Design review: a minibinder against Acinetobacter RutF

The starting design is a 72-residue, three-helix minibinder, modelled with its first two helices lying against a patch of strands and loops on the target. That target is the NADH-FMN oxidoreductase RutF from Acinetobacter, of the flavin reductase (DIM6/NTAB) family.

Target sequence, possibly a single domain: MSRLCMQPNLVLNTQDIGLRLLASDLDGRKWRDTMANFASGVTIITSLDELGNAVGSTVSAFSSLSLDPMLLLVCLDNRSRTLGHIQRQENFAVNILSKDQKEMAFLCGSKSNDKFDCIEYVLGQYGLPLLKNTCVSIECELTAVHDGGDHKILVGKPLSLLQTDMQLPLIFHKGQFI

Starting binder: MTIEEELELIYQQAKRMLKALKAEGIKNLELYVERIERRMRRAGDRNGEEGKKLAEEYVKKLREALEELEKQ

Computed backbone of the complex, before any changes:
């Protein structure tokens, strides 16, 4: 009957499906705000310095990558001291935080040089710091490093998998820990 | 840093870590040692034939340290 409805799946513009334009020019703040709609878990990536002391940084840019071979990735800021230590050690641990660990996430997201003075950890089978009371801790061999703008993408091969049965994960969404 | 200095640092850190792992109750130290041996060999491979020979000397030293630690 209607001859003008030739493409029934085509929408006319983004407002027809409830999307609104935030800005005509992209900037870093609008970028971060838009990305924050993607809820994520929270990790602390740990390794060792040259003296064998624990180092680490809070990272939400984590993903499983592959089943065969088993691989994961994390993204670390190029300015991160933890990144340099991981590259020298050629290993790192992923500590997936539980709901009650947001203070630890704040501390390890800071640039303080002594942040691990107050953090309890044990050594894993491969000698890496594993934080207490996490949901999951994974020791990894560093297998590749790729450039990603102002970050590096670190590919890790898991060496050990540890999990607790009763911890709810810490979630980061819209700039807030939930 | 020279390849010898790099391997010596890896070796000394590994010796300290073996003691710490044993004190933590880790029973199978072989998994850790195998990881360090691969790291030593990669360092050697980046440094030609002399580096490869030196890495194997350090692998042997690390194995001797593990044996000694396990005897108490």
């Amino acid at each position: 009957m209607s001859r003008l409805c030739m493409q029934p799946n085509l929408v006319l513009n983004t407002q027809d499906i409830g999307l609104r334009l935030l800005a005509s020019d992209l900037d870093g703040r609008k970028w971060r705000d838009t990305m924050a709609n993607f809820a994520s878990g929270v990790t602390i990536i740990t390794s060792l310095d040259e003296l064998g002391n624990a180092v680490g940084s809070t990272v939400s840019a984590f993903s499983s990558l592959s089943l065969d071979p088993m691989l994961l990735l994390v993204c670390l800021d190029n300015r991160s001291r933890t990144l340099g230590h991981i590259q020298r050690q050629e290993n790192f641990a992923v500590n997936i935080l539980s709901k009650d660990q947001k203070e630890m996430a704040f501390l390890c997201g800071s640039k303080s040089n002594d942040k691990f003075d107050c953090i309890e950890y044990v050594l894993g089978q491969y000698g890496l710091p594993l934080l207490k009371n996490t949901c999951v801790s994974i020791e990894c061999e560093l297998t590749a490093v790729h450039d990603g703008g102002d970050h590096k993408i670190l590919v890790g091969k898991p060496l050990s998998l540890l999990q607790t049965d009763m911890q709810l994960p810490l979630i980061f969404h819209k700039g807030q820990f939930i | 840093m020279t390849i010898e200095e790099e391997l010596e640092l890896i070796y000394q850190q590994a010796k300290r870590m073996l003691k710490a792992l044993k004190a933590e109750g880790i029973k199978n130290l072989e998994l850790y040692v195998e990881r360090i041996e691969r790291r030593m060999r990669r360092a050697g491979d980046r440094n030609g034939e002399e580096g490869k020979k030196l890495a194997e000397e350090y692998v042997k030293k690390l194995r001797e340290a593990l044996e000694e630690l396990e005897k108490q």

Residues belong to the binder unless identified as the target's. On helix 1, Gln13 hydrogen-bonds to target Gln89 and the backbone of target Asp49, Met17 rests on target Gly127, and Leu21 and Glu24 lie against target Leu123. The backbone of loop residue Asn28 hydrogen-bonds to target Gln125. On helix 2, Leu31, Tyr32 and Arg35 gather around target Tyr126, Arg39 reaches target Arg88 and Gln89, and Arg38 and Arg42 form salt bridges with target glutamates.

All structures and all effects on binding described here are computed, not measured. Each mutant is compared with its parent, the best design up to that point.

1. Changing Arg35 to Lys, Arg38 to Glu and Arg39 to His, all on helix 2, is predicted to disfavor binding. In the parent, Arg35 and Arg39 hydrogen-bond to the backbone of target Gln89 and Arg88 respectively, and Arg38 pairs with target Glu141. The mutant has no reliable pose. Glu38 may repel its former partner and the shorter side chains may miss the backbone, but these effects cannot be separated.

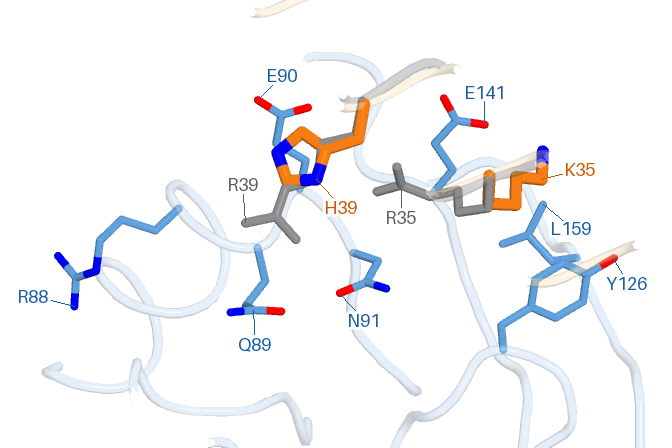
Arg39 to His and Arg35 to Lys, overlaid on the parent's pose near target Arg88, Gln89 and Tyr126, with old side chains gray, new ones orange and target residues blue. Here and below, any dashes link polar atoms that lie close in one sampled model; the description keeps to bonds found in a majority of the models.

2. With Met17 to Gln on helix 1, predicted binding is impaired. Methionine lies against target Gly127, and the mutant cannot be placed with confidence. Glycine leaves a flat stretch of backbone exposed, which a flexible nonpolar chain probably covers better than an amide that prefers water.

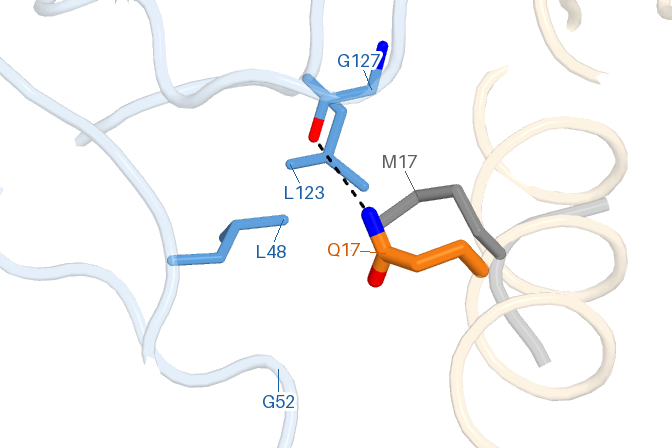
Met17 to Gln, with target Leu48, Gly52, Leu123 and Gly127.

3. Against the parent, Arg16 to Glu on helix 1 is predicted to make a poorer binder. Arg16 only grazes target Glu50 and Leu51, and the mutant's placement is uncertain, so contacts explain little. One possibility is that the new negative charge repels target Glu50.

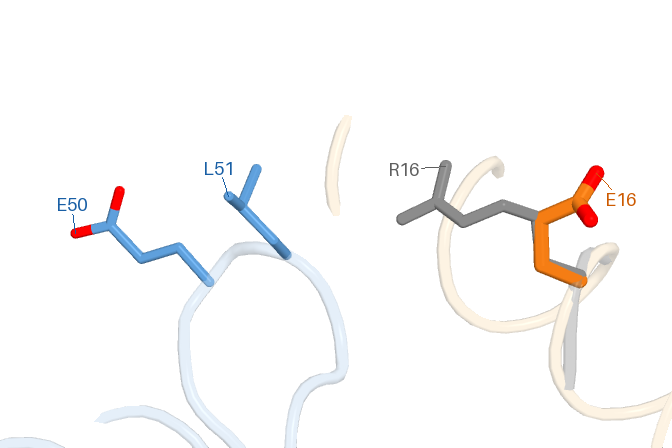
Arg16 to Glu, overlaid on the parent's pose beside target Glu50 and Leu51.

4. Leu21 to Phe on helix 1 is computed to disfavor binding. Leucine sits against target Leu123, and no dependable pose emerges with phenylalanine. Both side chains are hydrophobic, so the ring's size or shape is the likelier problem.

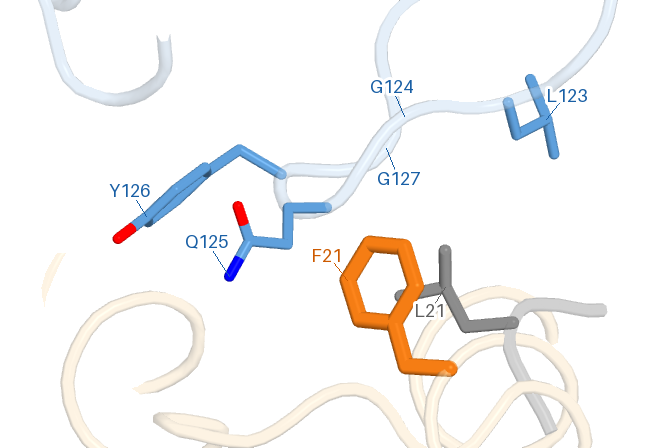
Leu21 to Phe, with the target segment from Leu123 to Gly127.

5. Under Arg16 to Val, Leu31 to Gln and Arg42 to Phe, modelled binding is impaired. Besides the light touch of Arg16, the parent has Leu31 against target Gln125 and Tyr126, and Arg42 bridging target Glu90 and Glu141. The mutant's contacts are unresolved. Phenylalanine cannot form those salt bridges, a plausible cost, though any of the substitutions may contribute.

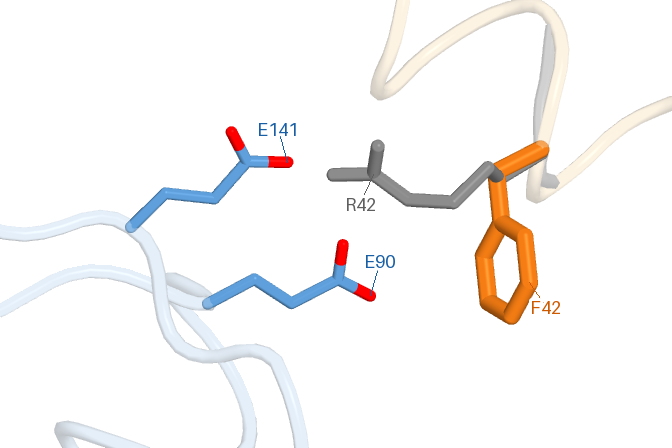
Arg42 to Phe, overlaid on the parent's pose near target Glu90 and Glu141.

6. Leu9 to Phe, Leu31 to Asp and Glu70 to Leu together are predicted to make a better binder. On helix 1, Phe9 lies against target Glu50, where leucine had no steady contact. Asp31 stays against target Tyr126 and now hydrogen-bonds to target Gln125, whose amide is a natural partner for a carboxylate. Position 70, on helix 3, has no lasting contact in either form. The bonds from Gln13 to target Asp49 and from Asn28 to target Gln125 are lost. The new contacts may outweigh these losses, but no single substitution can be credited. This mutant becomes the parent.

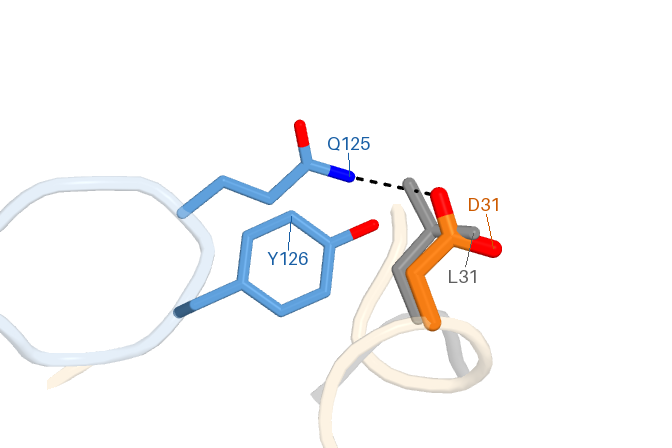
Leu31 to Asp, with target Gln125 and Tyr126.

7. Arg42 to Tyr on helix 2 is predicted to disfavor binding strongly. Arginine forms salt bridges with target Glu90 and Glu141, and the tyrosine mutant finds no convincing pose. This isolated substitution suggests that the acidic pair needs a positive partner, a reading that also fits the earlier Phe42 mutant.

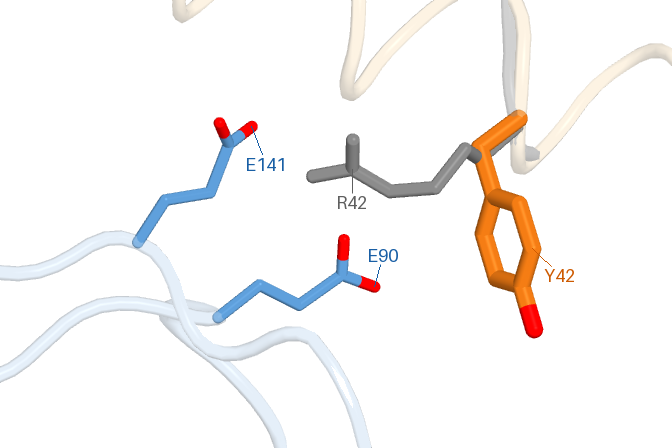
Arg42 to Tyr, overlaid on the parent's pose near target Glu90 and Glu141.

8. With Met17 to Gln, Glu24 to Lys and Arg46 to Ile, predicted binding is severely impaired. In this parent, Met17 covers target Gly127, Glu24 only brushes target Val122 and Leu123, and Arg46 on helix 2 pairs with target Glu90. The mutant cannot be reliably positioned. Gln17 was already unfavorable alone, and removing a salt bridge may add to the cost. The effect of Lys24 is unknown.

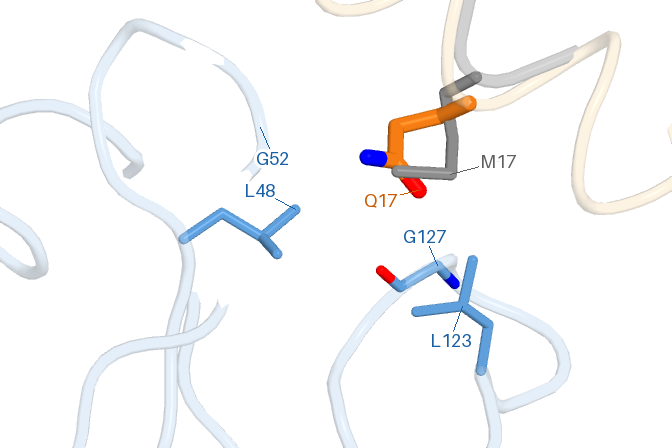
Met17 to Gln, shown among target Leu48, Gly52, Leu123 and Gly127.

9. Glu24 to Gln on helix 1 is expected to give a better binder than the parent. Where glutamate made marginal contact, glutamine settles against target Val122 and Leu123 and hydrogen-bonds to the latter's backbone. An amide can donate a hydrogen bond to a backbone carbonyl and a carboxylate cannot, which probably explains the gain. Elsewhere, Leu21 regains target Leu123, Asp31 gains packing against target Gln125 while Ile26 loses it, and Glu6 comes near the like-charged target Glu90. Gln24 is carried forward.

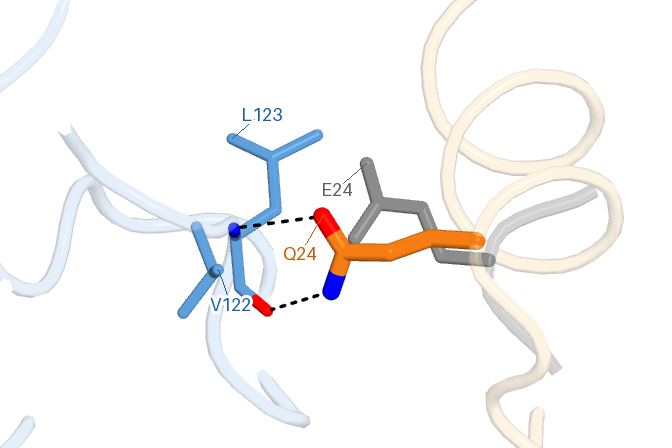
Glu24 to Gln, with target Val122 and Leu123.

10. Phe9 to Leu, Arg35 to Asp and Arg38 to Gln are computed to disfavor binding heavily. In the parent, Phe9 touches target Glu50 and Arg88, Arg35 lies across target Asn91, Tyr126 and Leu159, and Arg38 pairs with target Glu141. No trustworthy pose results. Removing two positive charges and adding a negative one near target Glu141 may be responsible, though the substitutions are not tested separately here.

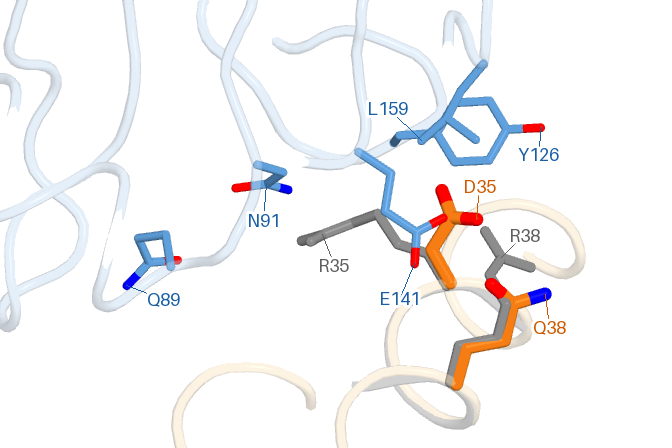
Arg35 to Asp and Arg38 to Gln, overlaid on the parent's pose near target Asn91, Tyr126, Glu141 and Leu159.

11. With Arg35 to Leu, predicted binding is greatly improved. Leucine gives up arginine's contact with target Asn91 and its hydrogen bond to the backbone of target Tyr126, and nestles against target Tyr126, Glu141 and Leu159. Arg39 gains a hydrogen bond to the backbone of target Gln89, while Tyr32 loses contact with target Gly127. The target's tyrosine and leucine seem to form a hydrophobic site better suited to a compact aliphatic side chain than to a charged one. Leu35 joins the parent.

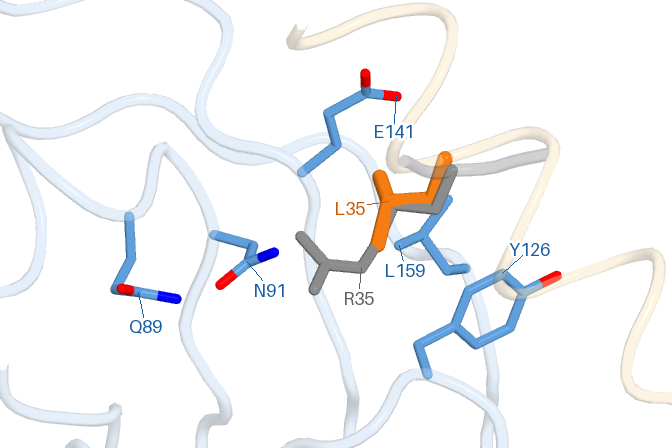
Arg35 to Leu, with target Asn91, Tyr126, Glu141 and Leu159.

12. Ile26 to Tyr, in the loop after helix 1, is predicted to leave the binder about as good as the parent. Isoleucine lies against target Gln125 in this parent. Tyrosine keeps that contact, adds target Gly124 and hydrogen-bonds to the backbone of target Leu123 and Gln125, but Leu21 loses its packing on target Leu123. The gains and the loss may cancel, and Ile26 stays.

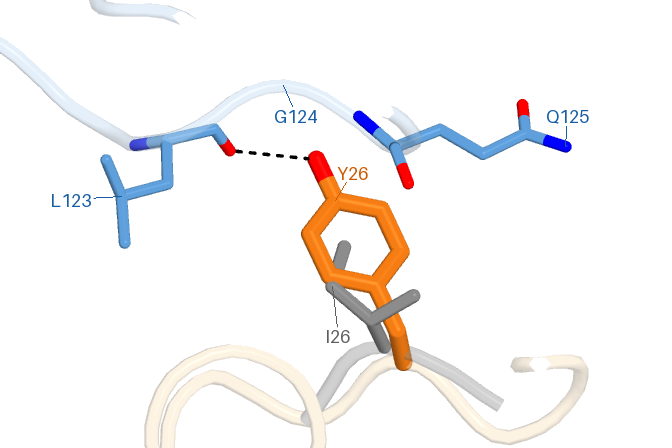
Ile26 to Tyr, with target Leu123, Gly124 and Gln125.

13. Phe9 to Ile has a roughly neutral influence on computed binding. The ring's contact with target Glu50 disappears and isoleucine makes no steady replacement, which suggests that this contact contributes little in the current design. The parent keeps Phe9.

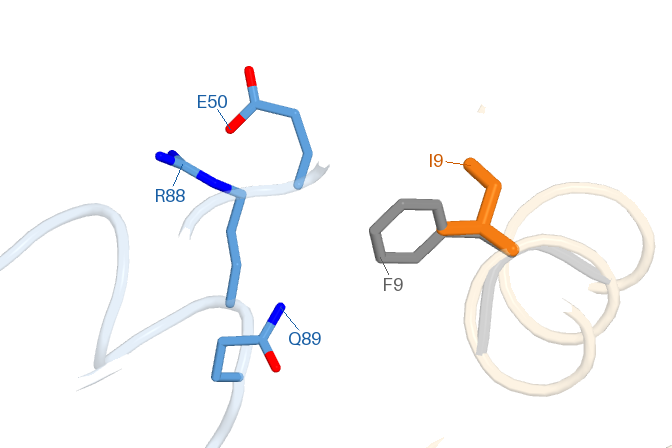
Phe9 to Ile, with target Glu50, Arg88 and Gln89.

14. Under Gln13 to Leu, Ile26 to Pro and Arg38 to Gln, modelled binding is sharply impaired. Leu13 loses the hydrogen bond to target Gln89 and only skims the surface, Pro26 leaves target Gln125, and Gln38 has faint contact with target Glu141 in place of a salt bridge. Leu21 and Gln24 also lose their packing on target Leu123. New contacts from Asn28 to target Gln125 and from Arg39 to target Gln89 apparently do not compensate. Every mutant lacking Arg38 has fared worse, but always alongside other substitutions.

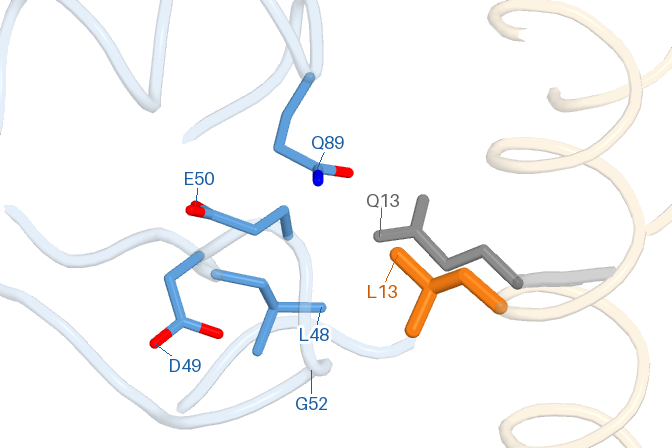
Gln13 to Leu, with target Leu48, Asp49, Gly52 and Gln89.

15. Asp31 to Ile, Leu35 to Tyr and Arg39 to Tyr are predicted to make a far poorer binder. The parent uses Asp31 to bond to target Gln125, Leu35 to fill the site by target Tyr126 and Leu159, and Arg39 to bond to the backbone of target Arg88 and Gln89. The mutant has no well-defined pose. Isoleucine cannot keep the Asp31 hydrogen bond, and the two rings may crowd the interface.

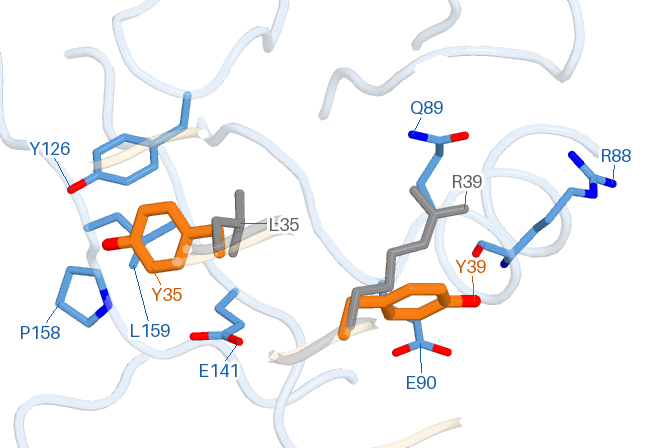
Leu35 to Tyr and Arg39 to Tyr, overlaid on the parent's pose near target Arg88, Gln89, Tyr126 and Leu159.

16. Tyr32 to Phe, Leu35 to Asn and Arg39 to Tyr are expected to disfavor binding strongly. In the parent, Tyr32 and Leu35 both lie against target Tyr126 while Arg39 holds the target backbone. The mutant's placement is again uncertain. Phe32 retains a ring, so a polar amide in the hydrophobic site and the loss of Arg39 are the likelier causes, although neither is isolated. The parent stands.

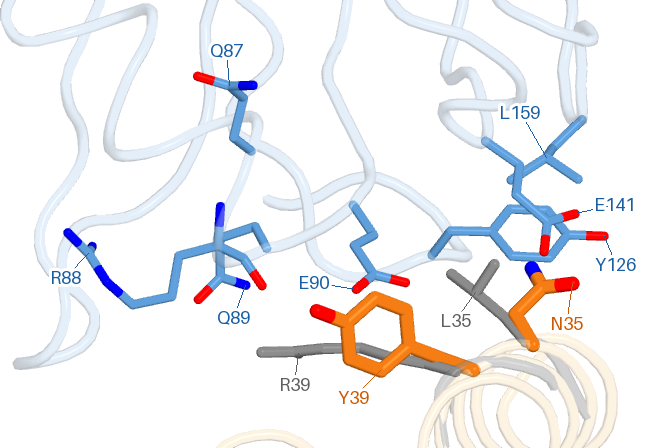
Arg39 to Tyr and Leu35 to Asn, overlaid on the parent's pose near target Arg88, Gln89, Tyr126 and Leu159.

The best design is mutant 11, which carries Leu9 to Phe, Glu24 to Gln, Leu31 to Asp, Arg35 to Leu and Glu70 to Leu. It is predicted to bind far better than the starting design, and its interface is modelled with confidence.

Final binder: MTIEEELEFIYQQAKRMLKALKAQGIKNLEDYVELIERRMRRAGDRNGEEGKKLAEEYVKKLREALEELLKQ

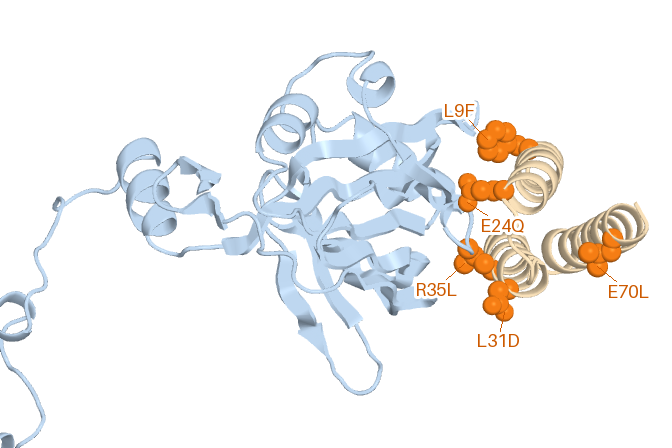
The final complex, with the target pale blue, the binder pale orange and side chains that differ from the start as orange spheres.

On helix 2, the predictions favor a compact hydrophobic residue beside a row of positive charges. Leucine at position 35 suits the site by target Tyr126 and Leu159, and arginine at 42 suits target Glu90 and Glu141. Both are supported by single substitutions. Arg38 and Arg46 at the same acidic patch, Arg39 at the backbone of target Arg88 and Gln89, and Asp31 at target Gln125 also look worth keeping, though that evidence comes from combined substitutions.

On helix 1, the predictions favor methionine at 17 and leucine at 21 over target Gly127 and Leu123, with a neutral amide at 24 to bond to the target backbone. Position 9 and loop position 26 each tolerate the one alternative tested alone. The predictions argue against glutamate at 16, glutamine at 17 and aromatic rings at 21 or 42, and, less directly, against polar or bulky replacements for Leu35 and the removal of the other interface arginines on helix 2.